# A minibinder for an acidic face of an oxygenase ferredoxin

The binder covers a largely acidic surface on the ferredoxin subunit of a non-heme iron oxygenase from Pseudomonadota. Loops, short helices and strands meet here, presenting carboxylates, a tyrosine, an arginine and exposed backbone.

Target sequence: MDNLISLCAEADVPSDAGLRVDLPGRPSLAVFRLDDTFHVIDDTCTHGLASLCDGYVEDGTVECPLHAGKFCIKTGAAIDGPVDTPVQVYPSQVVSGRICISNESLRTTE

Starting minibinder, 87 residues: GIEVRVRGVFRVILEDRGEKYTRRAVKRGIFLITQEFKFKVLRRHPELERATFREVLRLFPEEARRFIRRKLREKFGDARVRVEELR

The predicted pose of the binder on its target:
Amino acid sequence: MDNLISLCAEADVPSDAGLRVDLPGRPSLAVFRLDDTFHVIDDTCTHGLASLCDGYVEDGTVECPLHAGKFCIKTGAAIDGPVDTPVQVYPSQVVSGRICISNESLRTTE
Amino acid sequence: GIEVRVRGVFRVILEDRGEKYTRRAVKRGIFLITQEFKFKVLRRHPELERATFREVLRLFPEEARRFIRRKLREKFGDARVRVEELR
């Protein structure tokens, strides 16, 4: 509980795209809304320097805007296209209307 | 009609008299048009290369609204289209 990082207000996450969240000293995160659940993944597409928050969201997947590769938002798995490397997923929770992740999640990405 | 939001910036209302178009088709069209708008802006403002689509829409809201409306009318020609800013 004491080691949570607040990323954004849940009300700010659109249903048709991700919300990019910049954190000091690391690559950005993308927050996605799937119905009543929220999911946090790395914003940078593993195929290139595309921003997944700009990607096309449909059926629980996000399509990279540059390379058309698809990722499962819930699991980070590479599904389709030229990509085959998953993106990191950061388990999240909603605390007082804000989407949070643990500091531990950020440290275990390596 | 079909109502689709555009990245928290606009609300699109498309009244399809013949009910020819699906929400999914309109949503995909809006995504492609939004991407096209950013590329148009980048020709004049290459410094915005790393800006998100949402940020570009918010920087040029009137131009974006007119562009989105025009492109949707071209693509979904027998529908009446309104594009409204959410804020």
């Amino acid at each position: 509980m004491d080691n949570l990082i607040s990323l954004c207000a849940e009300a700010d996450v659109p249903s048709d795209a991700g919300l990019r969240v910049d954190l000091p000293g690391r690559p950005s995160l993308a927050v996605f809304r799937l119905d009543d659940t929220f999911h946090v993944i790395d914003d940078t597409c593993t195929h290139g320097l595309a921003s997944l928050c700009d990607g096309y969201v449909e059926d629980g997947t996000v399509e990279c805007p540059l390379h058309a590769g698809k990722f499962c938002i819930k699991t980070g798995a590479a599904i389709d296209g030229p990509v085959d490397t998953p993106v990191q997923v950061y388990p999240s929770q909603v605390v007082s209307g804000r989407i949070c992740i643990s500091n531990e999640s950020l440290r275990t990405t390596e | 009609g079909i109502e689709v939001r555009v990245r928290g910036v606009f609300r699109v209302i498309l009244e399809d008299r013949g009910e020819k178009y699906t929400r999914r088709a309109v949503k995909r069209g809006i995504f492609l048009i939004t991407q096209e708008f950013k590329f148009k802006v980048l020709r004049r403002h290459p410094e915005l290369e790393r800006a998100t689509f949402r940020e570009v829409l918010r920087l040029f809201p009137e131009e974006a609204r007119r562009f989105i409306r025009r492109k949707l009318r071209e693509k979904f020609g027998d529908a009446r289209v309104r594009v409204e800013e959410l804020r």

Every structure and effect described here is computed, with rankings drawn from a model's assessment of the predicted interface and not from measurement. Each step mutates the parent sequence, meaning the best design so far, and is compared with it. Mutations are always in the binder.

## The binder's loops and neighbouring helices

Step 1 combines K27I, R50K and F53Y. Binder K27, in helix 1, touches target Y56, V57 and E58, while loop residue R50 and helix 2 residue F53 make backbone hydrogen bonds to target R20 and D54, respectively. The variant ranks far lower. It cannot be placed reliably on the target, and no single mutation can be blamed.

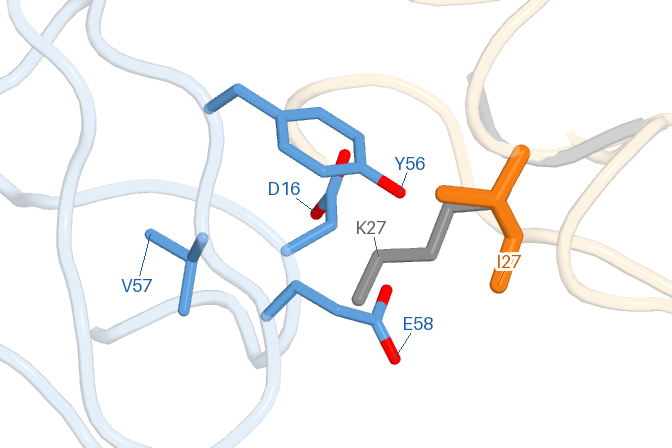
K27I overlaid on the parent pose near target Y56, V57 and E58, with the old side chain gray, the new one orange and target residues blue. Each close-up shows one of several predicted models, with close polar atoms joined by dashes; the text follows the consensus of the predictions, so the two can differ.

Step 2, T52Y, replaces a loop threonine resting against target R20 and C53. It is predicted to be very harmful. Tyrosine keeps both neighbours and adds a hydrogen bond to the R20 backbone, but binder R7 and K27 lose theirs to target D16 and V57. The larger ring may disturb how the binder sits.

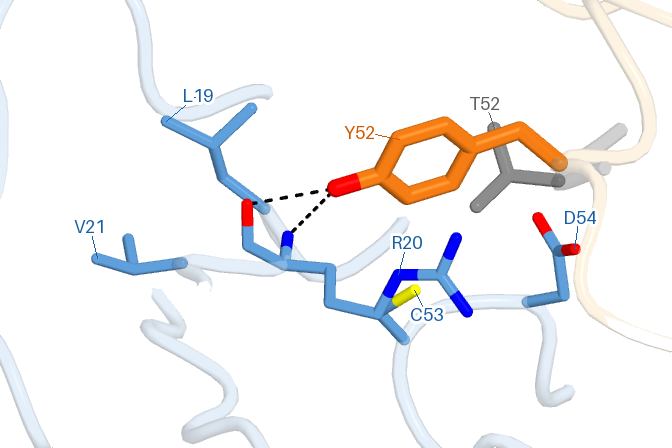
T52Y beside target R20 and C53.

Step 3 brings R5I, Q35Y and F53R. Binder R5, in strand 1, grazes target D16; Q35, in helix 1, hydrogen-bonds to the backbone of target P65; and F53 lies against target D54. Together the mutations rank far lower. No dependable pose emerges, so the cause stays open.

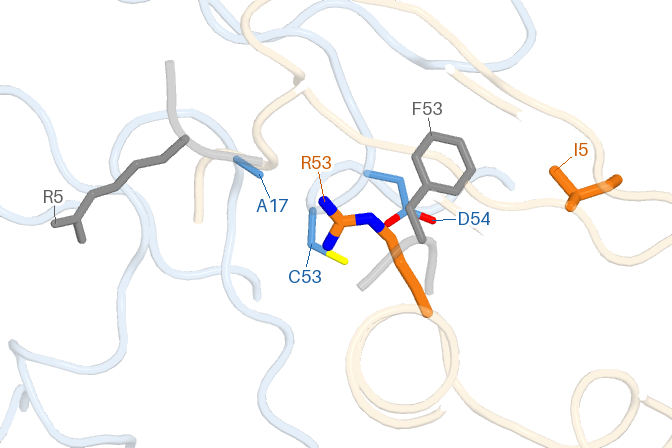
F53R and R5I on the parent pose, with target A17, C53 and D54.

Step 4 makes R7Q, F31G and R50N. Binder loop residue R7 touches target D16 and A17, hydrogen-bonds to the C53 and D54 backbone, and forms a salt bridge with D54. Binder F31, in helix 1, covers target G55 and Y56, and R50 meets target R20. This set is predicted to be very harmful. All the new residues make backbone-mediated hydrogen bonds, but the binder shifts, trading its R24 and R28 salt bridges to target E58 and E63 for others. Losing large anchoring side chains may let it slide.

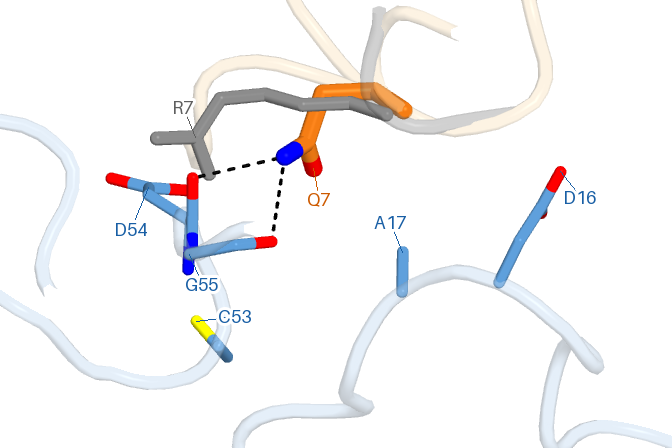
R7Q near target D54 and G55, with the old binder laid onto the new pose.

Step 5 tests Q35L alone, at the glutamine that bonds to the backbone of target P65. The design ranks far lower, and its placement becomes uncertain. Leucine's side chain cannot donate a hydrogen bond, which may be part of the reason.

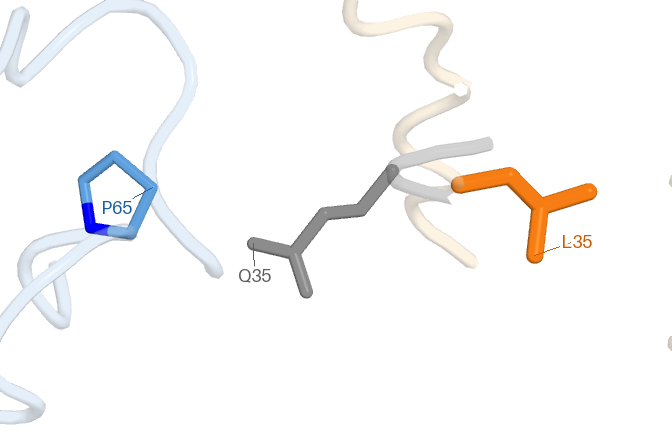
Q35L on the parent pose beside target P65.

## The salt bridges and the face around target Y56

In step 6, R7K changes the arginine that reaches target D16, A17, C53 and D54. The variant ranks lower. Lysine retains the D16 backbone bond and the A17 packing but no longer engages C53 or D54. Charge alone seems insufficient, probably because arginine's broad guanidinium group can meet backbone and carboxylate together.

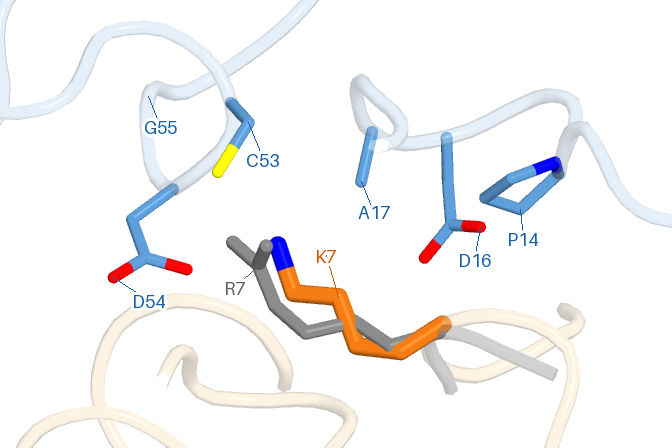
R7K among target D16, A17, C53 and D54.

Step 7 is R28I, at a helix 1 arginine that leans on target Y56 and pairs with E63. The prediction is strongly harmful. Isoleucine still touches Y56, but the salt bridge disappears, as does the bond from binder K27 to target V57. Nonpolar contact apparently cannot replace the charge pair.

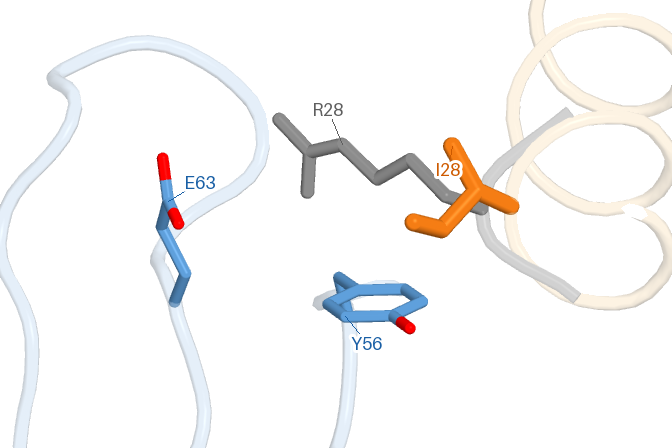
R28I next to target Y56 and E63.

Step 8, E55Q, neutralizes a helix 2 glutamate paired with target R20. It is predicted to be harmless, with no clear gain, and is not kept. Glutamine only brushes R20, suggesting that this salt bridge contributes little.

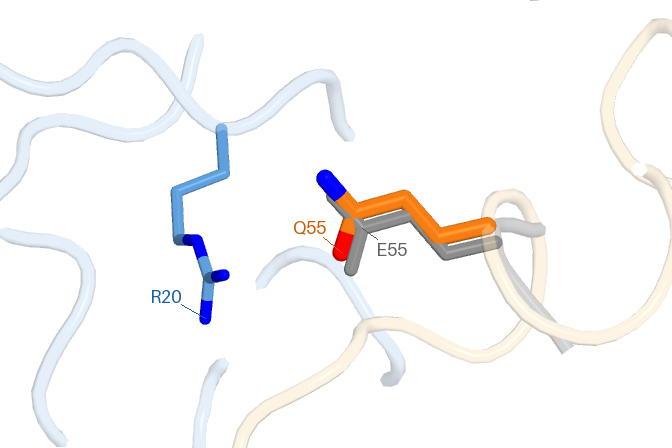
E55Q facing target R20.

Step 9 introduces R7I, again at the arginine spanning target D16, A17, C53 and D54. This ranks far lower. Only the D16 and A17 contacts survive there, and a new salt bridge from binder K38 to target D54 does not compensate. As with lysine, the lost C53 and D54 bonds are the likely cost, now compounded by loss of the charge.

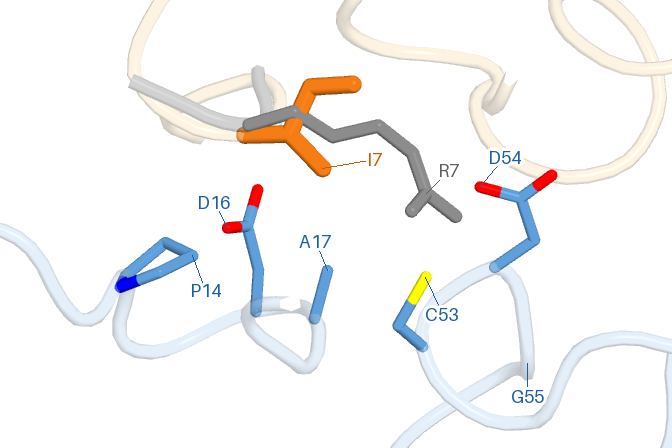
R7I with target D16, A17, C53 and D54.

Step 10 applies R28V to the partner of target Y56 and E63. Valine is predicted to be very harmful. There is no trustworthy pose to inspect, but the result agrees with R28I: a short, branched hydrocarbon seems a poor substitute for a long cation.

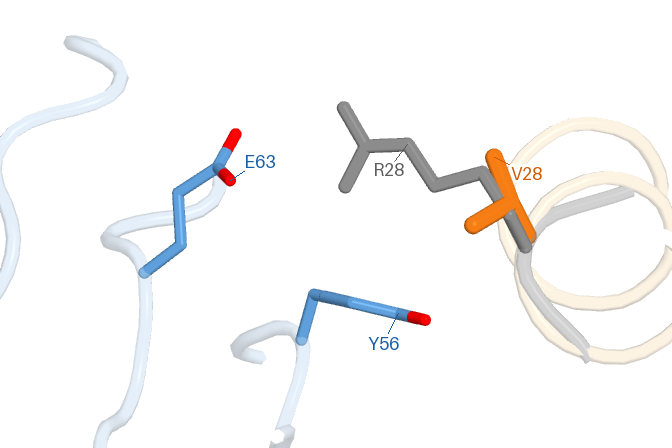
R28V on the parent pose near target Y56 and E63.

Step 11 joins F31L, T52R and F53P. In the parent sequence, F31 covers target G55 and Y56, T52 meets target R20 and C53, and F53 bonds to target D54. The combination ranks far lower and leaves the pose unresolved. Proline lacks a backbone NH and could disrupt the D54 bond, although its effect is not isolated.

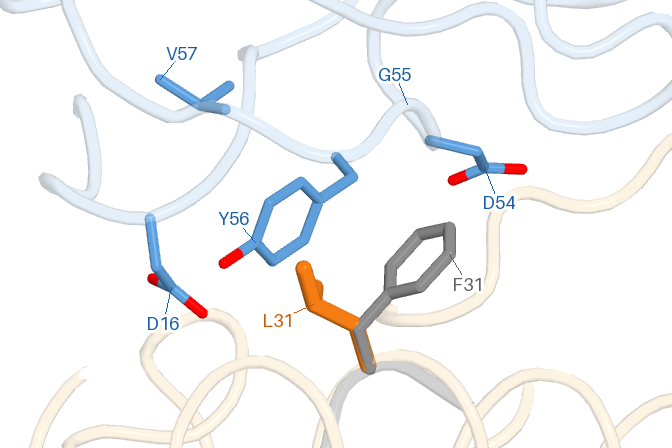
F31L on the parent pose over target G55 and Y56.

Step 12 makes R5F, R24Q and K27E. Binder R5 skims target D16, R24 in helix 1 pairs with target E58 and D59, and K27 contacts target Y56, V57 and E58. The result ranks lower. F5 remains marginal, Q24 keeps just a hydrogen bond to E58, and E27 scarcely reaches Y56. Reduced positive charge opposite an acidic patch is a plausible cause.

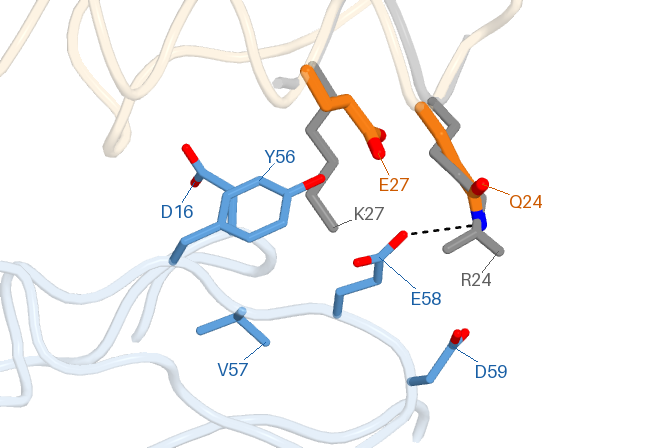
R24Q and K27E opposite target Y56, E58 and D59.

## The rim of the interface and the surface beyond

Step 13, R5E, reverses the charge of the strand 1 residue that grazes target D16. It is predicted to be helpful and enters the parent sequence. Glutamate settles against target P14 and hydrogen-bonds to the side chain and backbone of S15. Elsewhere, binder R54 gains contact with target L19, and the charge of binder R50 is no longer close to target R20. The new bonds probably outweigh repulsion between E5 and target D16.

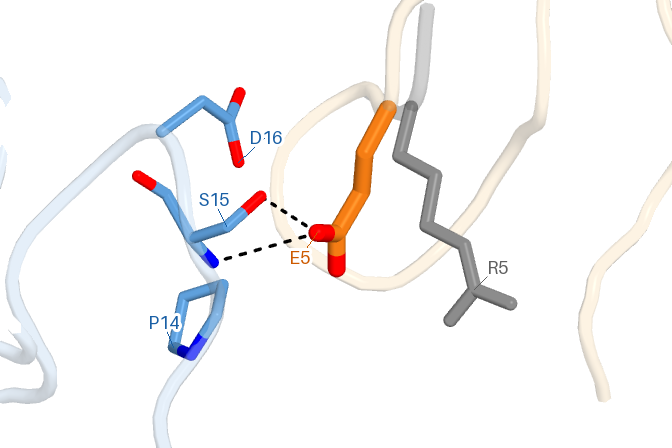
R5E beside target P14, S15 and D16.

Step 14 makes T34V at a helix 1 position with no lasting target contact. It ranks about level and is set aside. Valine makes no steady contact either. Binder K27 leaves target Y56 and binder Q35 loses its bond to target P65, so that bond alone may not explain the Q35L result.

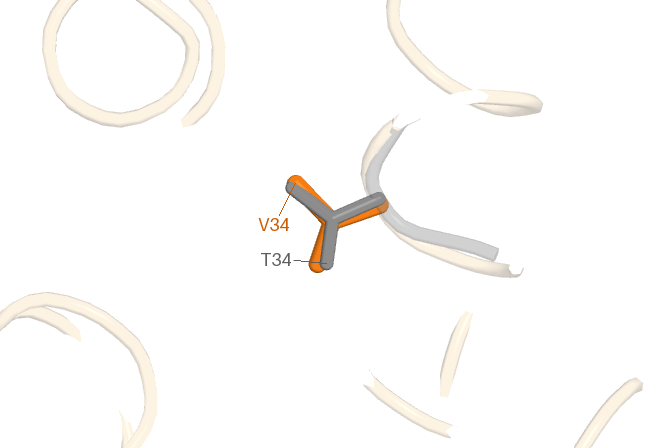
T34V, with no target residue close enough to draw.

Step 15, G29A, alters another helix 1 residue without a regular target partner. The mutation is predicted to be harmless but is not carried forward. Alanine generally suits helices, yet it adds nothing to the interface here.

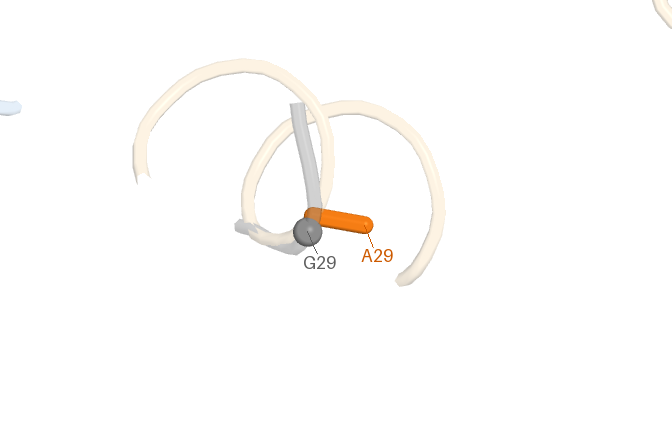
G29A, with no target residue in drawing range.

Step 16 combines R24Y, R50Y and T52H. Binder R24 pairs with target E58 and D59, R50 bonds to target R20, and T52 rests on target R20 and C53. The variant ranks far lower, with no reliable placement. Lost salt bridges or a ring at position 52 could each contribute, as steps 12 and 2 suggest.

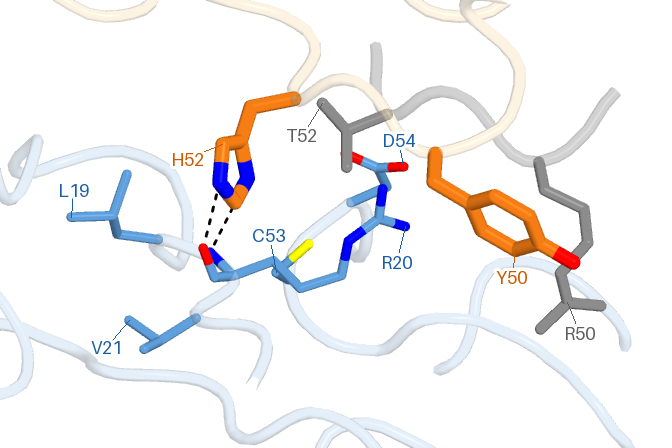
T52H and R50Y near target L19, R20 and C53.

Step 17 introduces F39E in helix 1, R69E in helix 3 and E85R in strand 3, where none of the old residues consistently touches the target. The design ranks higher, and all three join the parent sequence. The new residues also stay out of the interface, while binder K27 loses its contacts with target Y56 and V57. The contacts do not explain the gain, and no one mutation can be credited.

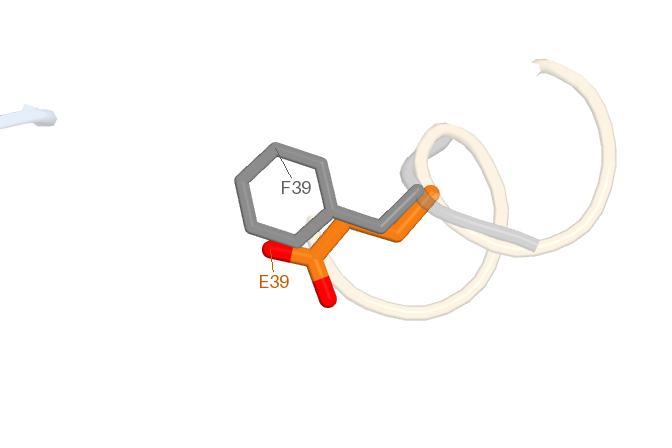
F39E, with no target residue near enough to show.

Step 18 is R50H, at a loop arginine that makes a backbone hydrogen bond to target R20 while sitting near its positive charge. The ranking is about unchanged, and the parent sequence stands. Histidine keeps the bond and removes the like-charge pairing, which therefore seems to cost little.

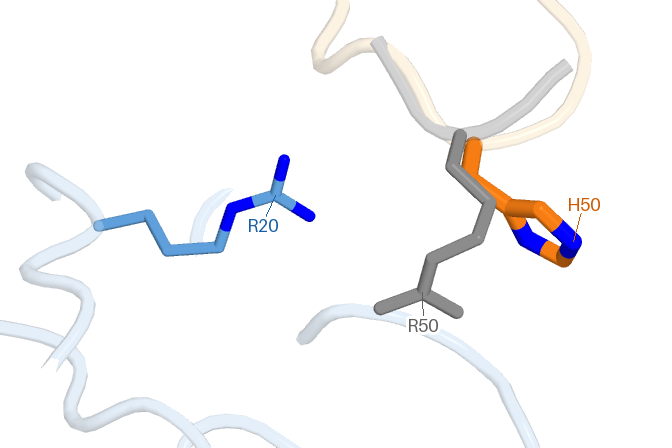
R50H alongside target R20.

## The interface as a whole

The best design comes from step 17 and carries R5E, F39E, R69E and E85R. It ranks far higher than the start, with a confidently predicted interface.

Its sequence: GIEVEVRGVFRVILEDRGEKYTRRAVKRGIFLITQEFKEKVLRRHPELERATFREVLRLFPEEARRFIERKLREKFGDARVRVERLR

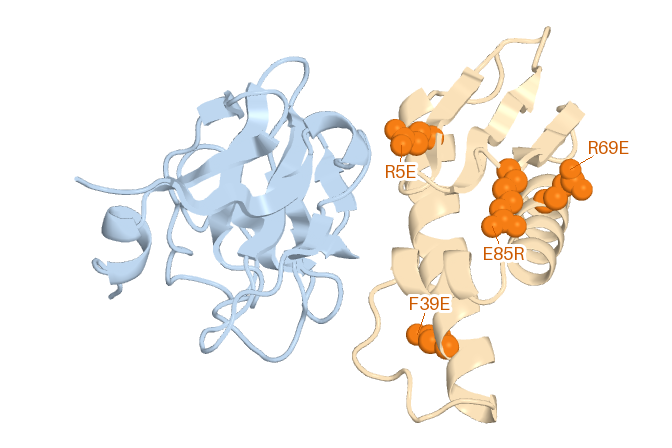
The final complex, with the target pale blue, the binder pale orange and the side chains that differ from the start as orange spheres.

The predictions favor long, positive side chains facing this target's carboxylates. The clearest cases are binder R7, against target C53 and D54, and binder R28, against target Y56 and E63. Binder R24, opposite target E58 and D59, probably belongs with them, although it is only mutated in combination. The same caution applies to binder F31, over target G55, Y56 and P65, and F53, against target D54.

Around these anchors, the predictions favor glutamate at binder position 5 for target S15, glutamine at 35 near target P65, and a compact threonine at 52. Binder positions 29, 34, 50 and 55 tolerate the single mutations tried. The changes to avoid, as modelled, are replacing R7 even with lysine, putting a short nonpolar residue at 28 or leucine at 35, and placing a bulky ring at 52.